# Side-chain substitutions in a minibinder against a GON domain-containing protein

The target was a GON domain-containing protein.

Target sequence: MKNRNLVGRCGIYCGACFAYRGNVPKKAIELRNELKKERFRRIATAFEWVGDWSQFTRWLYWLSKLKCDGCQAGGGWPWCPVRKCSQKKGFISCAECEQMPCERLEWITRRYKRWNLQNLERIREVGIDRWLTEQARKVKSGFVAGETVAAIKR

Starting binder sequence: GVDEIMEAMQGMNQKEQKKVMDSASDDQLTQIFDKVFDIIDSAESHFDEAAKTVAKFMIDMWVFGLHN

Folding the sequences together gives this model.
């Protein structure tokens, strides 16, 4: 059974996104809990040359608080203009929109080096369920969305 | 334009910042997201103090669930 909550309206596969609750946040929560059990702060204090423990735990805490459920399930960035537009039009994703690609997608397309557009076009070609199967296999083989992220050129 | 909006947000608390974002048009949100993700994705964009303030606010709202 395909998890249709993982279809990002903008063409992101949420299962590949670091912020998805089953990905980086889950690992951060698990690591944070294990380090607390071990009372690792004491060990880290003795090994100060390794790095700043308080900065590390601040980052670990921040990562543990990301709990994105996916764009369809009320996750994603607050006020995302793409989600708002897609919801107003009653679309599952921008693959259903005749104006795709549009200016609302530009920041995403730059960020992901058109990976989002490739996904929307693939969804049009094979449908959501086949696409979800393809994306899940890629993630199982180690793919993450971060592999497509580009620095913004100016 | 959105530059004035984002500069004004630097002087606001989070409740006021939320109201600004809640009332922004779809075009304004598109432009704000463009600027914010330029900051998030590139070290070279870090000179835009207004955009950095809005990015920090948006990240706080995303992480701690204070949007809506």
């Amino acid at each position: 059974m395909k998890n249709r909550n993982l279809v990002g309206r903008c063409g992101i596969y949420c299962g590949a996104c670091f912020a998805y609750r089953g990905n980086v946040p889950k690992k951060a929560i698990e690591l944070r809990n294990e380090l607390k059990k071990e009372r690792f702060r004491r060990i880290a204090t003795a090994f100060e040359w390794v790095g700043d423990w308080s900065q590390f735990t601040r980052w670990l805490y921040w990562l543990s608080k990301l709990k994105c459920d996916g764009c369809q399930a009320g996750g994603g960035w607050p006020w995302c203009p793409v989600r708002k537009c897609s919801q107003k039009k009653g679309f599952i994703s921008c693959a259903e929109c005749e104006q795709m690609p549009c200016e609302r997608l530009e920041w995403i397309t730059r960020r992901y080096k058109r990976w989002n557009l490739q996904n929307l076009e693939r969804i049009r070609e094979v449908g959501i369920d086949r696409w979800l199967t393809e994306q899940a296999r890629k993630v199982k083989s180690g793919f993450v969305a971060g592999e497509t992220v580009a620095a913004i050129k100016r | 334009g959105v530059d004035e909006i984002m500069e004004a947000m630097q002087g606001m608390n989070q409740k006021e910042q939320k109201k600004v974002m809640d009332s922004a048009s779809d075009d304004q949100l598109t432009q704000i997201f463009d600027k914010v993700f330029d900051i998030i994705d590139s070290a070279e964009s870090h000179f835009d103090e207004a955009a950095k303030t809005v990015a920090k606010f948006m990240i706080d709202m995303w992480v701690f669930g204070l949007h809506n």

All structures and changes in binding described here were predicted by computation, and none was confirmed by measurement.

## Binder helices 3 and 4

The first mutant combined D26E+D34S+M58L. In the starting binder, Asp26 and Asp34 on helix 3 formed salt bridges with target Lys88 and Arg110, respectively, while Met58 on helix 4 only grazed target Trp77. Checked in silico, the combination looked like an upgrade, and it became the incumbent, the design on which further mutants were built.

Glu26 lay against target Lys84 and Cys85, Ser34 hydrogen-bonded to target Arg110, and Leu58 rested on target Trp77 and Trp79. Binder Asp38 gained a salt bridge to Arg110, and binder Asp27 no longer sat near the like charge of target Glu103. Fuller packing on the tryptophans and less repulsion may both have helped, but no single substitution could be credited.

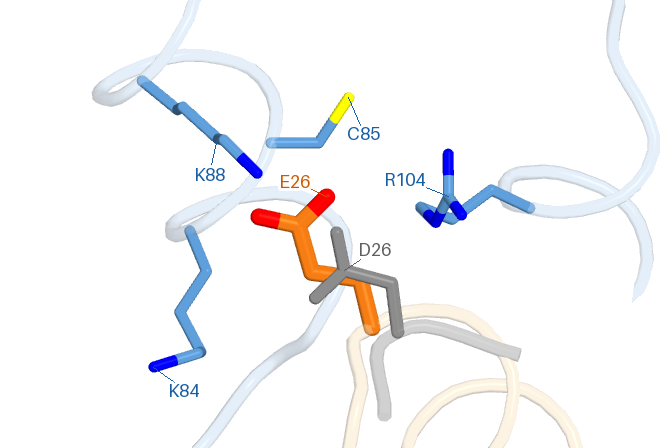
D26E beside target Lys84, Cys85, Lys88 and Arg104, with the old side chain in gray, the new one in orange and target residues in blue. Dashes in these pictures mark polar contacts in a single prediction; the description keeps to bonds found in a majority of the models.

M61A shortened a helix 4 methionine that lay against target Pro78 and Trp79. Introduced into the incumbent, it was a predicted improvement for binding and was carried forward. Ala61 kept both contacts, and binder Asp60 came to rest on target Trp62. A methyl group apparently sufficed here, perhaps because it let the helix settle without the cost of ordering a long, flexible side chain.

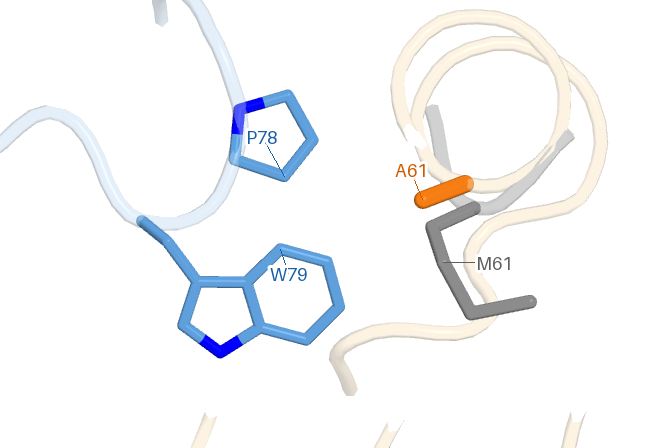
M61A beside target Pro78 and Trp79.

F37P replaced a helix 3 phenylalanine whose ring touched target Trp77, Trp107 and Arg111. The computed verdict was that it destabilized binding, so the incumbent stood. Pro37 made no lasting target contact, and the hydrogen bond from binder Ser34 to target Arg110 disappeared. Proline probably did two kinds of harm, removing a broad packing surface and disturbing the helix, since it has no backbone NH to donate.

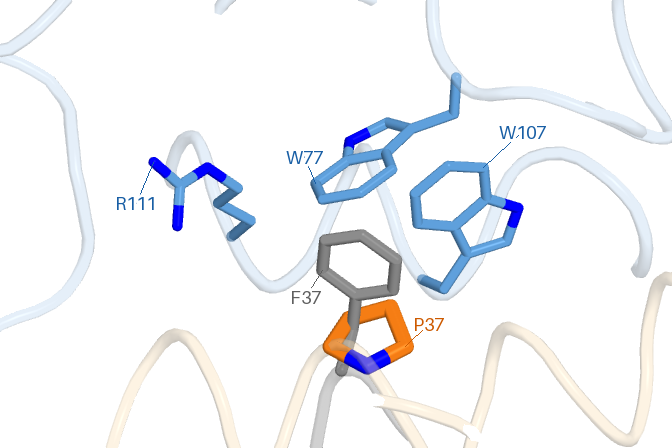
F37P with target Trp77, Trp107 and Arg111.

E26W+F57H+V63W altered both helices. Binder Glu26 had touched target Lys84 and Cys85, Phe57 had touched target Trp79, and Val63 had touched target Trp62 and Lys65. When these substitutions were introduced, the model showed looser binding, and they were dropped.

Trp26 added packing against target Lys88 and His57 still met target Trp79, but Trp63 lost target Lys65. The binder's own Trp62 also lost its hydrogen bond to the backbone of target Lys67. A bulky ring at position 63 may have shifted its neighbor, although either of the other substitutions could have contributed.

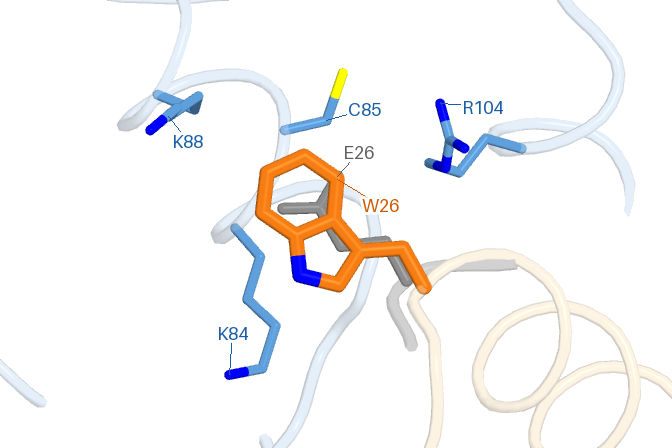
E26W with target Lys84, Cys85, Lys88 and Arg104.

## The loop after helix 3 and the helices flanking it

A43E+H46W changed the binder loop, where Ala43 brushed target Ile152 and Arg154 and His46 had no consistent partner on the target. The predicted binding outlook was positive, and this mutant became the incumbent.

Neither Glu43 nor Trp46 held a target contact. Elsewhere, binder Asp41, Trp62 and Val63 gained packing against target Ile152, Lys67 and Leu66, respectively, while binder Asp60 and Phe64 lost theirs against target Trp62 and Tyr61. The effect may have been indirect, as the new side chains' own contacts did not explain it.

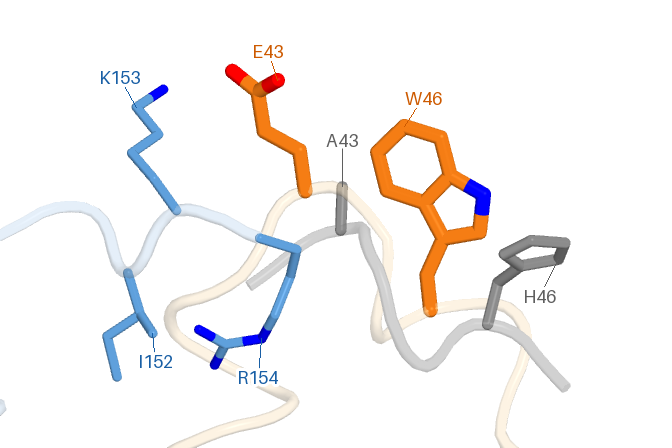
A43E+H46W near target Ile152, Lys153 and Arg154.

F37M+W62A replaced an aromatic residue on each helix. Binder Phe37 lay against target Trp77, Trp107 and Arg111. Binder Trp62 sat among target Ala19, Leu66, Lys67, Trp77 and Pro78 and hydrogen-bonded to the Lys67 backbone. Compared with the incumbent, the pair was predicted to reduce affinity sharply and was set aside.

Met37 retained the two target tryptophans, while Ala62 reached only target Trp77 and Pro78. Alanine can neither fill the space of an indole nor donate its hydrogen bond, which made position 62 a plausible source of the loss, though the two substitutions were not separated.

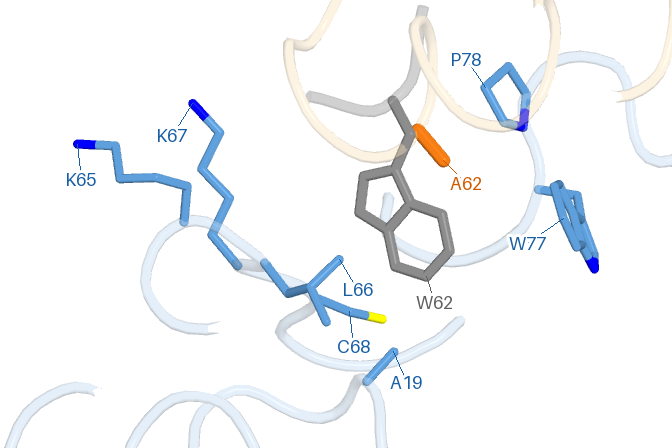
W62A among target Ala19, Leu66, Lys67, Trp77 and Pro78.

I40Q put an amide in place of a helix 3 isoleucine that only skimmed target Arg111. In silico, it looked like a major downgrade and was not kept. Gln40 had no stable target contact, and the binder adopted a different pose. So slight a lost contact hardly explained the result. Ile40 may instead have supported the binder's own hydrophobic packing, which holds the interface helices in position.

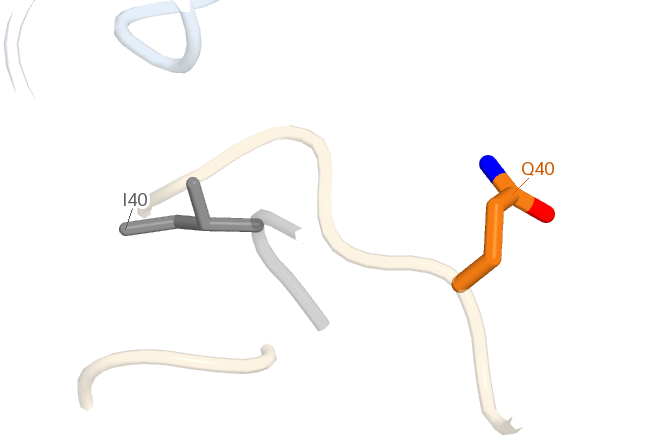
I40Q, with the previous binder superimposed on the mutant's pose.

F33Q changed a helix 3 ring surrounded by target Trp77, Trp79, Cys80, Pro81 and Trp107. In this binder, it was a severe setback for predicted binding, and Phe33 stayed. Gln33 touched both Trp77 and Trp107 and hydrogen-bonded to the latter, but no longer reached the rest of the pocket. Binder Asp27 also lost a salt bridge to target Arg104. The new hydrogen bond seemed a poor exchange for a ring that fitted these largely nonpolar surroundings.

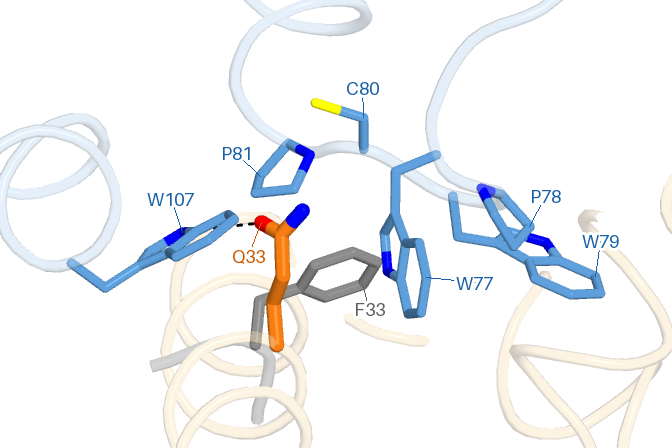
F33Q among target Trp77, Trp79, Cys80, Pro81 and Trp107.

## The target's C-terminal tail and tryptophan-bearing loop

I39Y replaced a helix 3 isoleucine that made no regular contact with the target. The computed verdict was that it stabilized binding, and the mutant took over as incumbent. Tyr39 just reached Arg154 at the target's C-terminal end. Aromatic rings can interact favorably with arginine, but this contact was too faint to explain the gain with confidence.

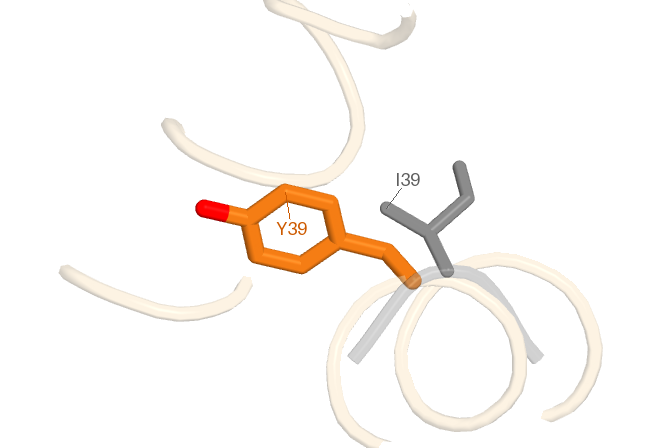
I39Y on the binder.

L58I+D60E changed helix 4, where Leu58 rested on target Trp77 and Trp79 and Asp60 lightly touched target Trp62. With both introduced, modelled binding held about steady, and the incumbent was retained. Glu60 remained marginal, while Ile58 kept only Trp77. Binder Lys18 and Ile59 also lost their packing on target Trp79 and Trp77, respectively. The remaining contacts around those rings may have been enough to absorb the change.

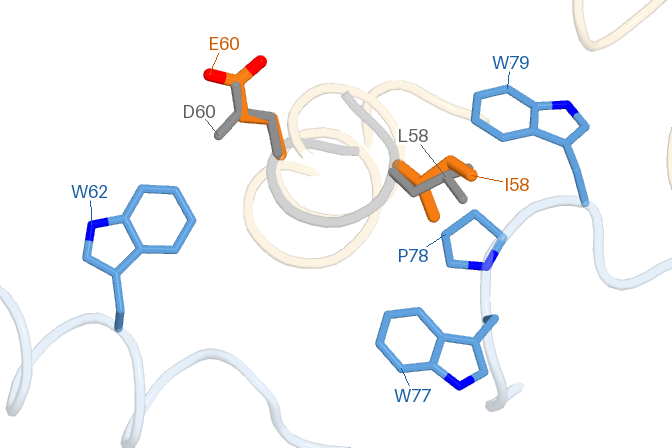
L58I+D60E with target Trp62, Trp77, Pro78 and Trp79.

F37M+W62S again replaced binder Phe37, which touched target Trp77, Trp107 and Arg111, and binder Trp62, which occupied the site formed by target Ala19, Leu66, Lys67, Trp77 and Pro78. The predicted binding outlook was strongly negative, and the mutant was discarded.

Met37 again lost Arg111, and Ser62 touched only Pro78. Although serine can donate a hydrogen bond, it did not restore the one to the Lys67 backbone, probably because it was too short. The share of the loss owed to Met37 remained unknown.

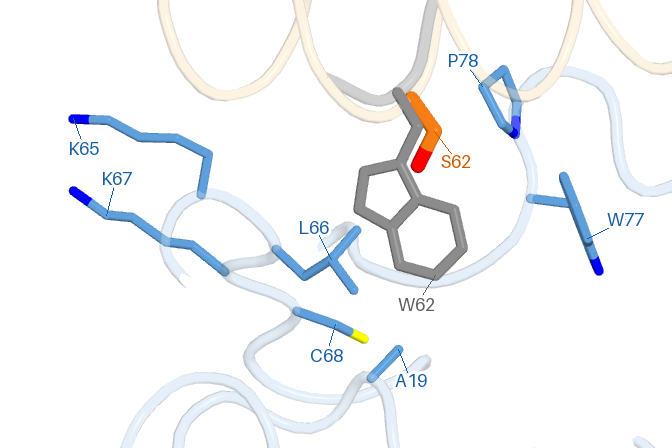
W62S among target Ala19, Leu66, Lys67, Trp77 and Pro78.

S42A removed the hydroxyl from a binder loop residue in glancing contact with target Ile152 and Arg154. Relative to the incumbent, it was predicted to roughly preserve affinity and was not adopted. Ala42 still brushed Ile152, and the result suggested that the hydroxyl contributed little at this edge.

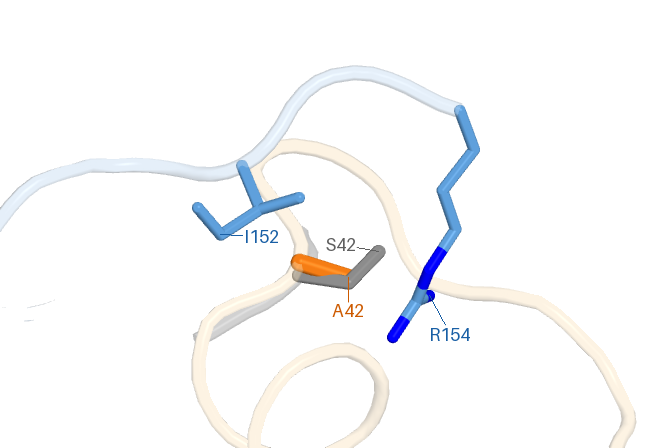
S42A near target Ile152 and Arg154.

E44Q neutralized a glutamate in the same loop that scarcely reached target Arg154. Checked computationally, it looked like a wash, so Glu44 remained. Gln44 made no persistent target contact. The glutamate had not formed a salt bridge, and a loose pairing of charges near solvent was probably worth little.

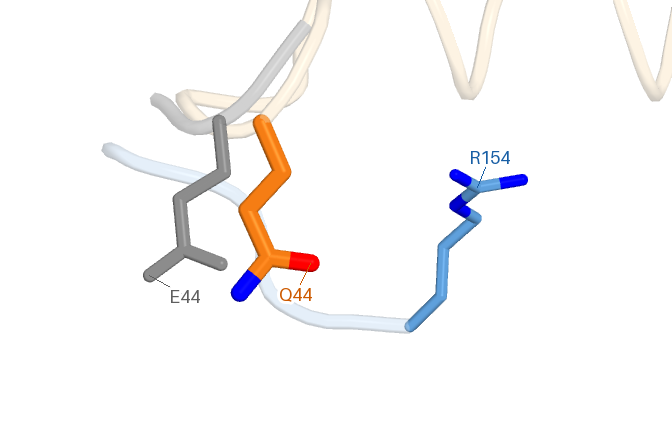
E44Q near target Arg154.

## Along the helical binding face

F33I placed a branched aliphatic side chain where the binder's phenyl ring met target Trp77, Trp79, Cys80, Pro81 and Trp107. Introduced into the incumbent, it was a predicted setback for binding and was rejected.

Ile33 kept only Pro81 and Trp107, and farther along the helix binder Asp41 lost its packing and backbone hydrogen bond with target Ile152. Taken with the larger penalty for glutamine in an earlier incumbent, this suggested that the pocket favored both nonpolar character and the reach of a flat ring.

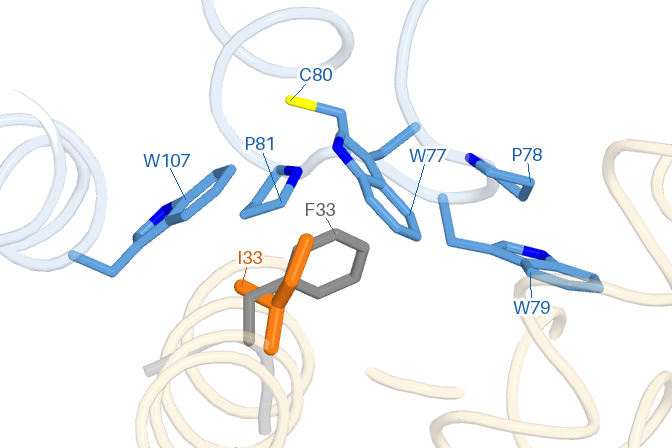
F33I among target Trp77, Trp79, Cys80, Pro81 and Trp107.

D41S+D60M removed two binder carboxylates. Asp41 on helix 3 lay against target Arg111 and Ile152, forming a salt bridge with the first and a backbone-to-backbone hydrogen bond with the second. Asp60 on helix 4 grazed target Trp62. The computed verdict was neutral for binding, leaving the incumbent in place.

Ser41 hydrogen-bonded to Arg111 and kept both interactions with Ile152, while Met60 settled against target Trp62. Either serine was an adequate substitute for the charged residue, or the methionine's packing offset a loss. The double mutant could not distinguish these readings.

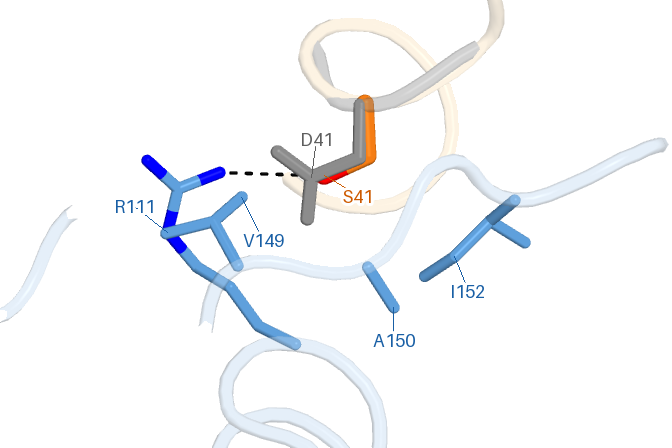
D41S with target Arg111, Val149, Ala150 and Ile152.

S34G removed the helix 3 side chain that hydrogen-bonded to target Arg110. With glycine introduced, the model showed essentially steady binding, and Ser34 was kept. Gly34 made only faint contact with target Trp107 and Arg110. The hydrogen bond seemed dispensable, possibly because binder Asp38 already paired with that arginine.

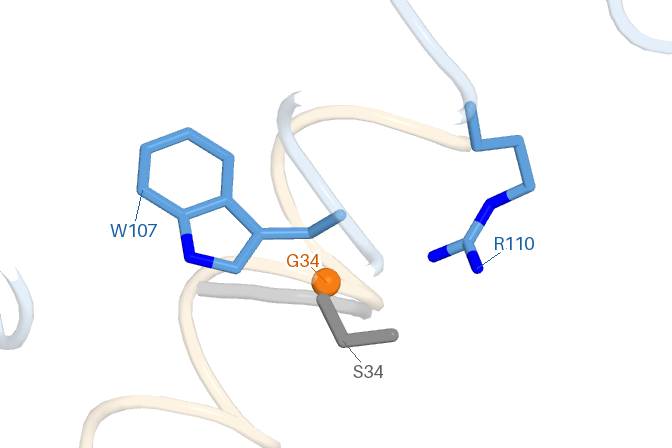
S34G beside target Trp107 and Arg110.

L29I+W62V placed a beta-branched residue on each helix. Binder Leu29 had touched target Trp79, Pro81 and Lys84, while binder Trp62 had spanned target Ala19, Leu66, Lys67, Trp77 and Pro78. The modelled binding outlook was far poorer than the incumbent's, and neither substitution was kept.

Ile29 lost Lys84, and binder Glu26 lost its packing on target Lys84 and Cys85. Val62 retained Leu66, Trp77 and Pro78 but gave up Ala19 and Lys67, including the backbone hydrogen bond. A small hydrophobic residue seemed unable to stand in for the indole, although Ile29 may have shared the blame.

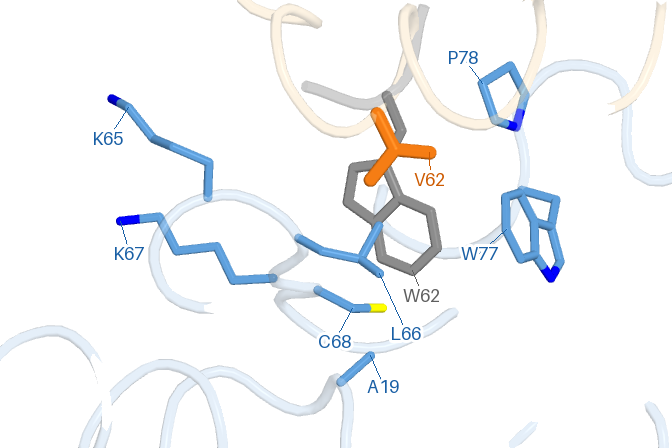
W62V among target Ala19, Leu66, Lys67, Trp77 and Pro78.

## The interface as a whole

The best design in the series carried D26E+D34S+I39Y+A43E+H46W+M58L+M61A. It was predicted to bind far better than the starting binder, and its interface was modelled with confidence.

Final binder sequence: GVDEIMEAMQGMNQKEQKKVMDSASEDQLTQIFSKVFDYIDSEESWFDEAAKTVAKFLIDAWVFGLHN

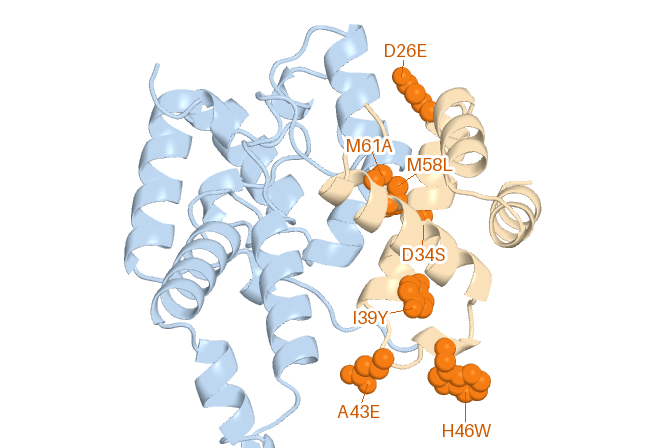
The whole final complex, with the target in pale blue, the binder in pale orange and side chains that differ from the start as orange spheres.

The predictions favored a binder that surrounded target Trp77, Pro78 and Trp79 with aromatic and aliphatic side chains. On helix 3, phenylalanine was preferred at positions 33 and 37, each bridging target Trp77 and Trp107. On helix 4, Trp62 combined broad packing with a hydrogen bond to the target Lys67 backbone. Every mutant lacking it fared far worse, though each also carried a second substitution. Nearby, alanine was favored over methionine at position 61, and Leu58 reached both target Trp77 and Trp79.

Around this center, acidic binder residues at 26, 27, 38 and 41 paired with target Lys88, Arg104, Arg110 and Arg111, respectively. The predictions tolerated the substitutions tried for Ser34, Ser42 and Glu44, as well as the joint replacement of Asp41 and Asp60. They also favored Tyr39 and the Glu43 and Trp46 pair, for reasons the contacts left unclear.

The changes to avoid, according to these predictions, were proline at binder position 37, smaller or polar replacements for Phe33 and Trp62, the E26W+F57H+V63W combination, and glutamine at position 40, where a hydrophobic side chain appeared to matter despite hardly meeting the target.